# Side-chain swaps in a nanobody against a PilZ domain-containing protein

The target is a PilZ domain-containing protein from Polyangiaceae.

Target sequence: MSEKRRHPRRVVRLAVAFQVGDGPRIDAFSRDLSIGGMFIVTDKPAPFNATVNLYMQLPGVKHEVTVKATVRWMEPDGMGVQFGLMGARETHALTQLLTGAPLSIR

Starting nanobody, numbered sequentially along the chain: EVQLVESGGGLVQPGGSLTLSCAASGFTFSKSIMAWYRQAPGKKRELVAFILSGGITVYMDSVKGRFTISRDNAKNSVYLQMNSLRAEDTAVYYCAARYPGSLWDSWGQGTLVTVSS

Structure prediction before any mutation:
Amino acid sequence: MSEKRRHPRRVVRLAVAFQVGDGPRIDAFSRDLSIGGMFIVTDKPAPFNATVNLYMQLPGVKHEVTVKATVRWMEPDGMGVQFGLMGARETHALTQLLTGAPLSIR
Amino acid sequence: EVQLVESGGGLVQPGGSLTLSCAASGFTFSKSIMAWYRQAPGKKRELVAFILSGGITVYMDSVKGRFTISRDNAKNSVYLQMNSLRAEDTAVYYCAARYPGSLWDSWGQGTLVTVSS
């Protein structure tokens, strides 16, 4: 079951971490991302429809960025998540990160 | 203290091969994500490949089929086998680690790979 996509994903391999509830932070990398979501490469995915805390360091933002996200689909090498509410600063940083990145075919 | 020490760089002709090695210490290597990045002059650092603790690997498209990342948890080491080298592979290659309790990559000093006739 794939995410209903409003924005095309770009190939960006960003270091991230995610956390389900009070569980451990799990280190991972993105495969691709858009302004609305991300595919996370992990061998420890959260279940479909779970809410995770997603942690990122974005270029131009000095603090760790935290975004709530929901698992919307699964692949053998990871999970696709849809971002929840984001502020203008986070949205701007993601837009800058995506500028010039190649379009993802996945 | 976390240490990452790269080796294996050098001068090689197009079409040649090199193996890069990275010796790691100061963290639980078997639970880490290990990665190779590279930075060519005047360009930003880019992720080349990474390998999860469970063995899943991901490569940048331009190196797929030519480069292989691997790890040896007994030796606390990660490797990058580079085959069919091209001039555009010329860069300083950096080993990086993500491990439990860290959100930041820890970095080595880099090893220079020059692909030139």

All structures and binding outcomes described here are computed predictions, not measurements.

## 1. F50W

The binder's F50, in CDR2, rests against target residues F29 and V41. In the F50W variant, predicted recognition of the target is poorer. The model cannot place this variant reliably, so its contacts are unknown, but the larger indole may fit this hydrophobic patch less well. The starting design remains the parent sequence, the best so far and the basis for the next step.

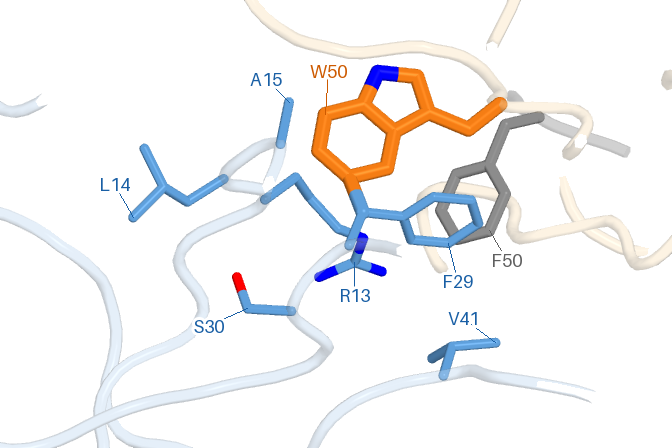
F50W near target R13, F29 and V41, with the old side chain in gray, the new one in orange and target residues in blue. Here and below, any dashes link polar atoms that lie close in one sampled model; some don't hold up in repeat predictions, and the text doesn't count them.

## 2. L103Y and D105P

In the binder's CDR3, L103 touches target E64, while D105 has no lasting partner. Under L103Y and D105P, predicted affinity goes down. No dependable binding geometry emerges. Proline may restrict the loop, or tyrosine may be too bulky, and the step cannot separate the two.

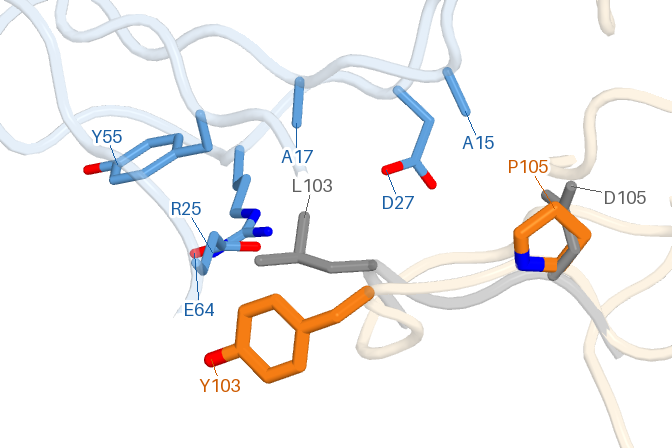
L103Y and D105P with target A15, D27, Y55 and E64.

## 3. I33M and L103F

The binder's I33, in CDR1, lies along target strand residues D27, A28 and F29, and its L103 meets target E64. Applied to the parent sequence, I33M with L103F is predicted to disfavor binding. The new contacts are uncertain. Both swaps remain hydrophobic, which suggests that shape matters at one or both sites.

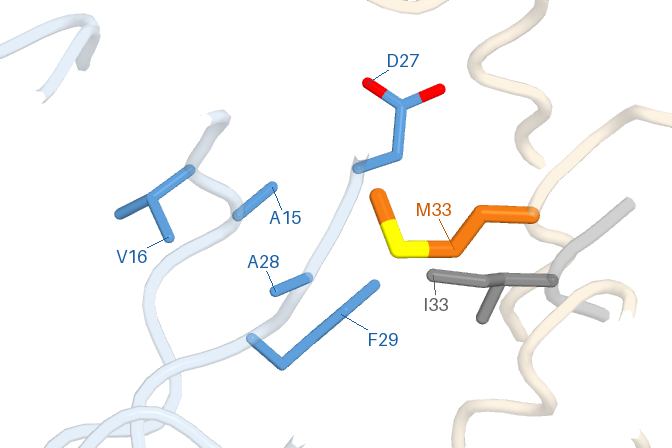
I33M beside target D27, A28 and F29.

## 4. S53F

S53 in the binder's CDR2 only grazes target D43. For S53F, the computed result is that binding worsens greatly. The variant has no convincing placement on the target. A large nonpolar ring probably suits this polar edge poorly, or it may disturb the loop.

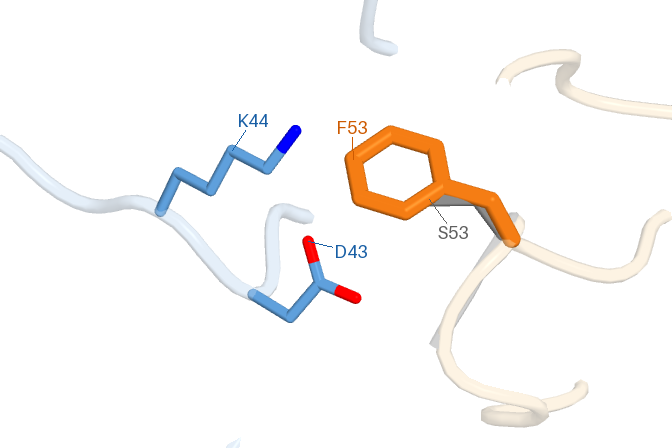
S53F overlaid on the parent's pose, near target D43 and K44.

## 5. G54P and R98Y

The binder's G54, in CDR2, makes a backbone hydrogen bond to target D43. Its R98, in CDR3, touches target A15 and F29, forms a salt bridge with D27 and hydrogen-bonds to the backbone of V16. The predicted consequence of G54P with R98Y is much weaker binding. The resulting interface is unresolved. Proline lacks an amide hydrogen and could distort the turn, while a rigid tyrosine may not fit where arginine lies.

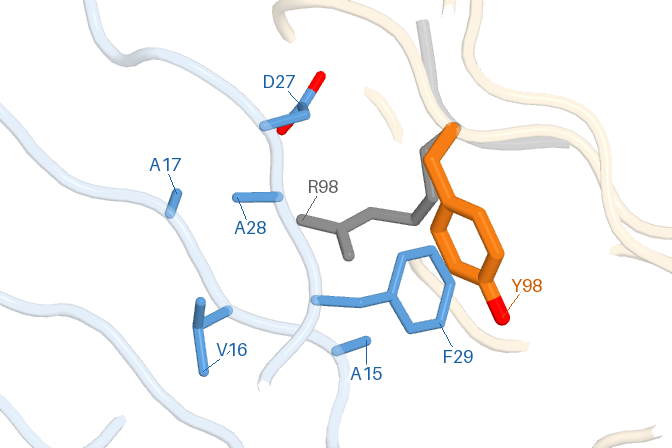
R98Y overlaid on the parent's pose, with target A15, V16, D27 and F29.

## 6. I56V and S102F

I56 in the binder's CDR2 contacts target loop residues D43 and D77, and S102 in CDR3 brushes target D27. I56V and S102F are expected to make the nanobody bind far worse. With no trustworthy complex to inspect, reduced packing by valine and crowding by phenylalanine are both possible causes.

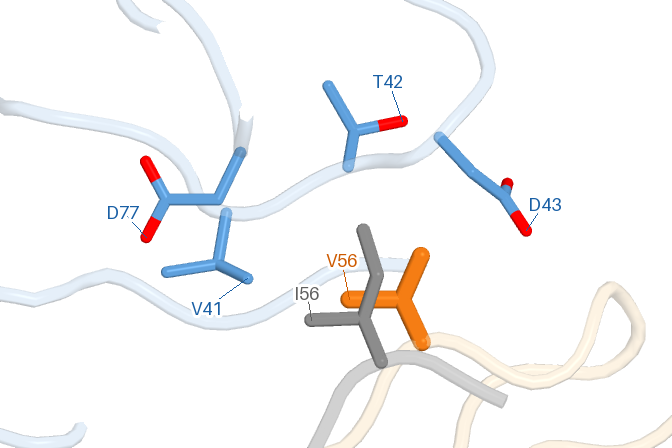
I56V among target V41, T42, D43 and D77.

## 7. F50L and I56T

The binder's F50 covers target F29 and V41, and its I56 leans on target D43 and D77. In the variant with F50L and I56T, modelled recognition is far poorer. Neither new side chain can be located with confidence. Both swaps remove nonpolar surface, so CDR2 may no longer fill the space against the target.

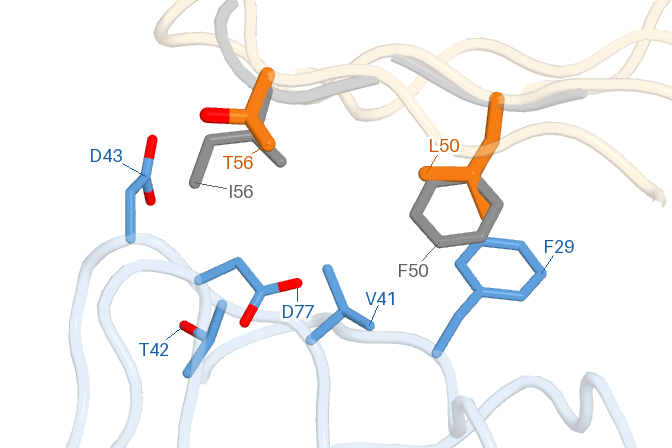
F50L and I56T overlaid on the parent's pose, with target F29, V41, D43 and D77.

## 8. L52N and Y59W

Within CDR2, L52 sits against target V41, T42 and D43, and the backbone of Y59 hydrogen-bonds to target R13. Under L52N and Y59W, predicted affinity falls sharply. The model settles on no clear arrangement. Asparagine plausibly gives up leucine's hydrophobic contact, although the added bulk of tryptophan could also contribute.

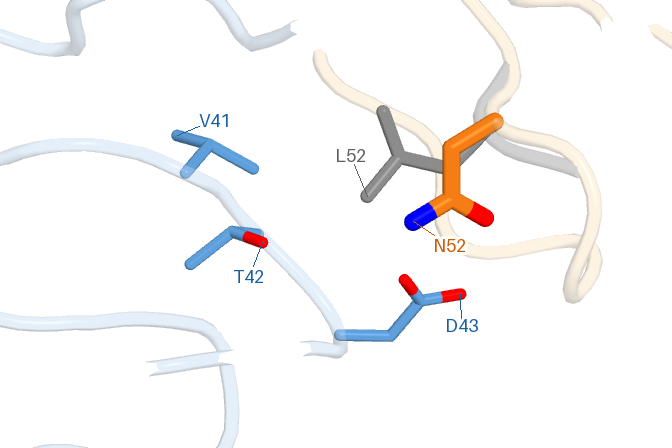
L52N overlaid on the parent's pose, beside target V41, T42 and D43.

## 9. W104R

The binder's W104, in CDR3, rests on target Q57. Applied to the parent sequence, W104R disfavors binding in the prediction. Where the arginine goes is uncertain. The indole may help to seat the loop in this particular sequence, but the contacts offer no firm explanation.

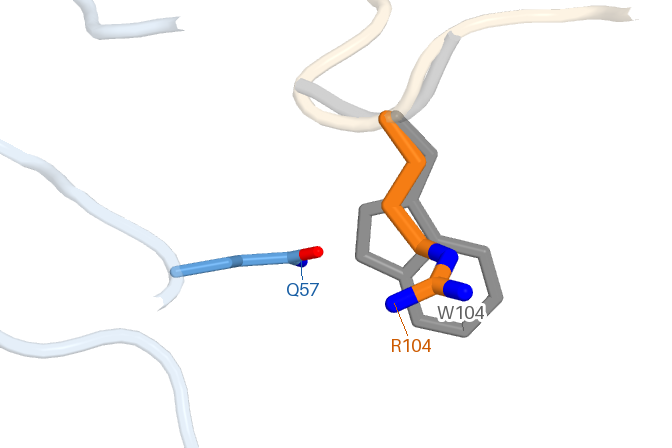
W104R overlaid on the parent's pose, next to target Q57.

## 10. F50W and Y59F

The binder's F50 meets target F29 and V41 with its ring, whereas its Y59 holds target R13 through the backbone. For F50W with Y59F, the modelled result is that binding worsens. No reliable contacts can be assigned. The outcome resembles that of F50W alone, so removing the tyrosine hydroxyl does not appear to compensate for the larger ring.

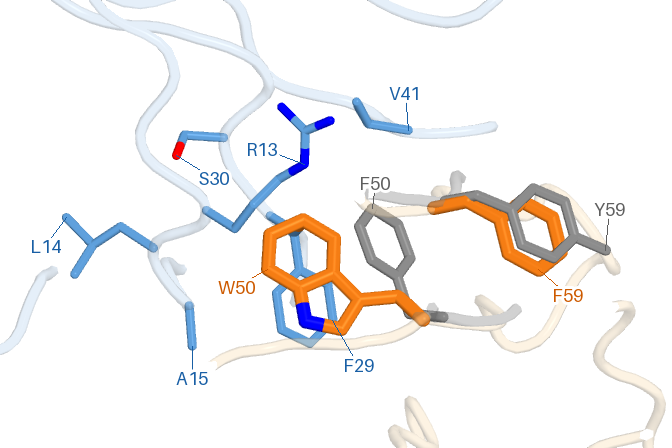
F50W and Y59F with target R13, F29 and V41.

## 11. L52K and R98Y

The binder's L52 contacts target V41 through D43, while its R98 engages target A15, V16, D27 and F29. The expected consequence of L52K with R98Y is greatly weakened binding. The complex is poorly defined. Both variants containing R98Y fare badly, which casts suspicion on tyrosine, but a lysine charge beside target V41 could be costly too.

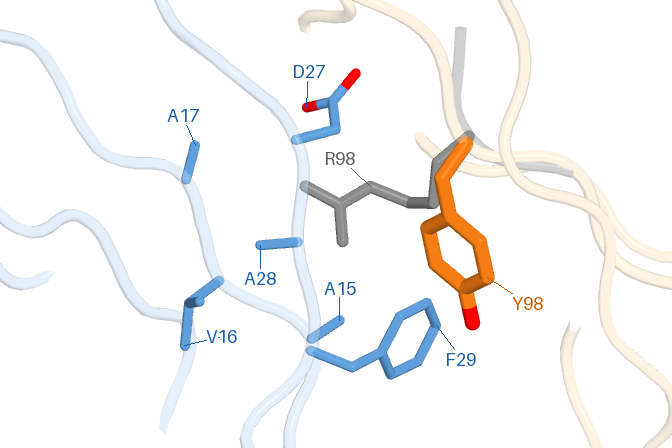
R98Y overlaid on the parent's pose, near target A15, V16, D27 and F29.

## 12. I33L and L103N

The binder's I33 lies against target D27 through F29, and its L103 against target E64. I33L and L103N are predicted to make the nanobody bind worse. Its position on the target is unclear. Altered branching may loosen the CDR1 fit, or asparagine may remove useful nonpolar surface from CDR3. The parent sequence is still the starting design.

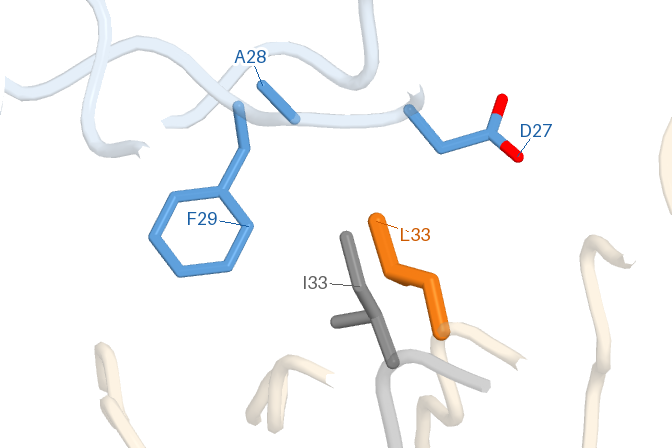
I33L alongside target D27, A28 and F29.

## 13. V58E

V58 in the binder's CDR2 touches target R13 and V41. In the V58E variant, predicted recognition is far better, and this becomes the parent sequence.

The glutamate lies against target R13 and R31 and forms salt bridges with both. This charge pairing, which valine cannot offer, probably outweighs the lost contact with target V41 and the nearby negative charge of target D77. Elsewhere, the binder's W104 gains contact with target M56 and E64, while its R98 loses contact with target F29.

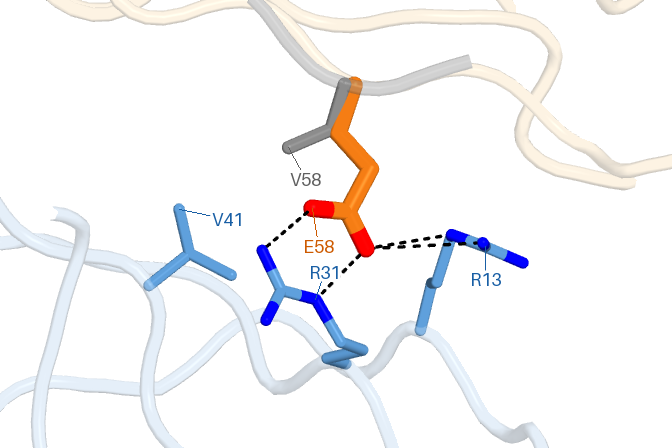
V58E with target R13, R31 and V41.

## 14. W104K and D105L

In the new parent sequence, W104 contacts target A15, Y55, M56, Q57 and E64, while D105 still lacks a steady partner. Under W104K and D105L, predicted affinity goes up, and both swaps are carried forward.

K104 makes no persistent contact and L105 only skims target F29, so the new side chains' contacts do not explain the gain. CDR3 may instead settle differently: its G101 gains a backbone hydrogen bond to target D27, and its R98 returns to target F29. The binder's I33 also picks up contact with target A28, while its L47 leaves target F29 and its D61 loses a salt bridge to target R13. Neither swap can be credited alone.

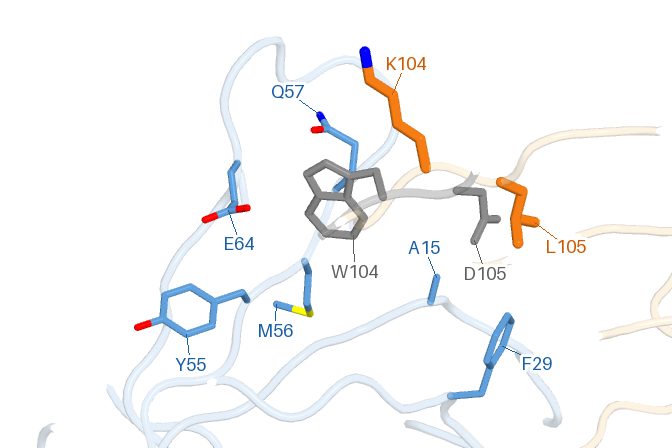
W104K and D105L with target A15, F29, Y55, M56, Q57 and E64.

## 15. F50Y and E58Q

The binder's F50 sits on target F29 and V41, and its E58 pairs with target R13 and R31. Applied to the parent sequence, F50Y with E58Q strongly disfavors predicted binding, and neither is kept.

Y50 retains the ring's partners. Q58 touches target V41 and hydrogen-bonds to target D77, but the salt bridges are gone. Loss of the charge is the likelier cause, although a penalty from the tyrosine hydroxyl cannot be excluded.

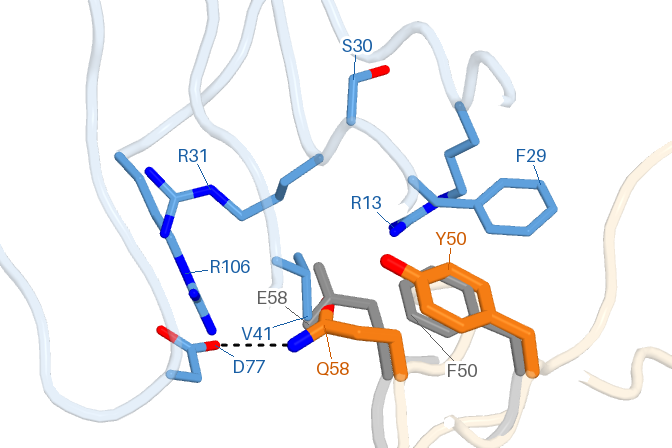
F50Y and E58Q among target R13, F29, R31, V41 and D77.

## 16. R98L and Y99R

The binder's R98 now contacts target A15, D27 and F29, with a salt bridge to D27 and hydrogen bonds to the backbones of V16 and A28. Its CDR3 neighbor Y99 just reaches target D27. The computed consequence of R98L with Y99R is strengthened binding, and both swaps enter the parent sequence.

L98 keeps the contacts with target A15 and F29 and gives up the polar bonds, while R99 only grazes target D27. Leucine may cover this nonpolar patch without the cost of stripping water from a charge, and R99 may preserve some attraction to the aspartate. Their separate contributions are unknown.

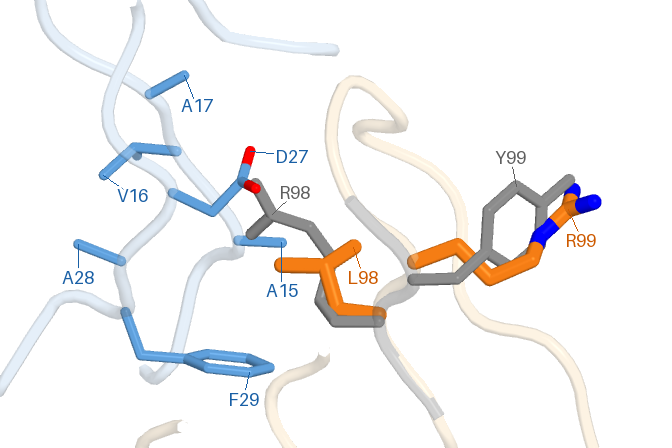
R98L and Y99R beside target A15, V16, D27 and F29.

## 17. E58G

The binder's E58 bridges target R13 and R31, close to target D77. E58G is predicted to make the nanobody bind far worse, so the parent sequence stands. Glycine holds no lasting contact with the target. This single swap supports the importance of the salt bridges, though extra backbone flexibility may add to the loss.

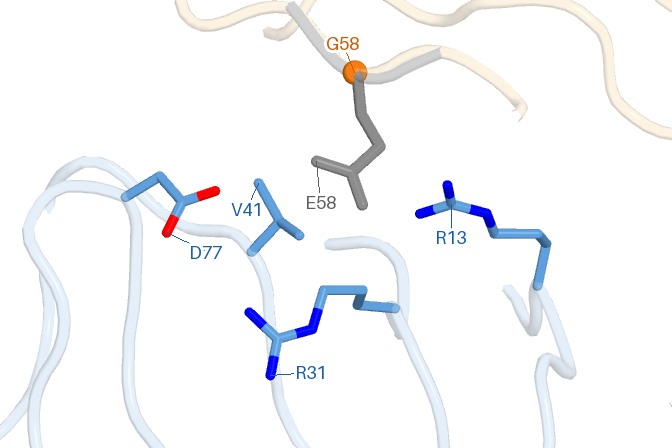
E58G with target R13, R31, V41 and D77.

## The resulting design and the target's preferences

The best design is that of step 16. It carries V58E, R98L, Y99R, W104K and D105L, has a confidently modelled interface, and is predicted to bind far better than the start.

Final sequence: EVQLVESGGGLVQPGGSLTLSCAASGFTFSKSIMAWYRQAPGKKRELVAFILSGGITEYMDSVKGRFTISRDNAKNSVYLQMNSLRAEDTAVYYCAALRPGSLKLSWGQGTLVTVSS

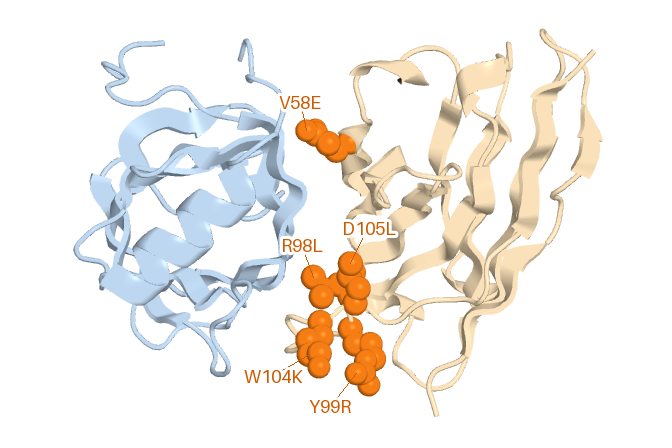
The whole final complex, with the target in pale blue, the binder in pale orange and side chains that differ from the start as orange spheres.

The predictions most clearly favor glutamate at binder position 58, where it pairs with target R13 and R31. Valine and glycine are much poorer there, as is glutamine combined with F50Y.

Around this charge, they favor hydrophobic side chains of moderate size. The binder's I33, F50 and L98 gather around target F29, its L52 and I56 cover target V41 through D43 and D77, and its L103 reaches target V16, Y55, M56 and E64. Backbone hydrogen bonds join binder Y59 to target R13 and binder G101 to target D27. In CDR3, L98 with R99 and K104 with L105 are supported only as pairs.

The predictions argue against tryptophan at binder position 50, phenylalanine at 53 and, at least in the starting sequence, arginine at 104. More tentatively, because these swaps come with others, they discourage polar residues at 52 and 56, proline at 54 or 105, tyrosine at 98, and the replacements tried for I33 and L103.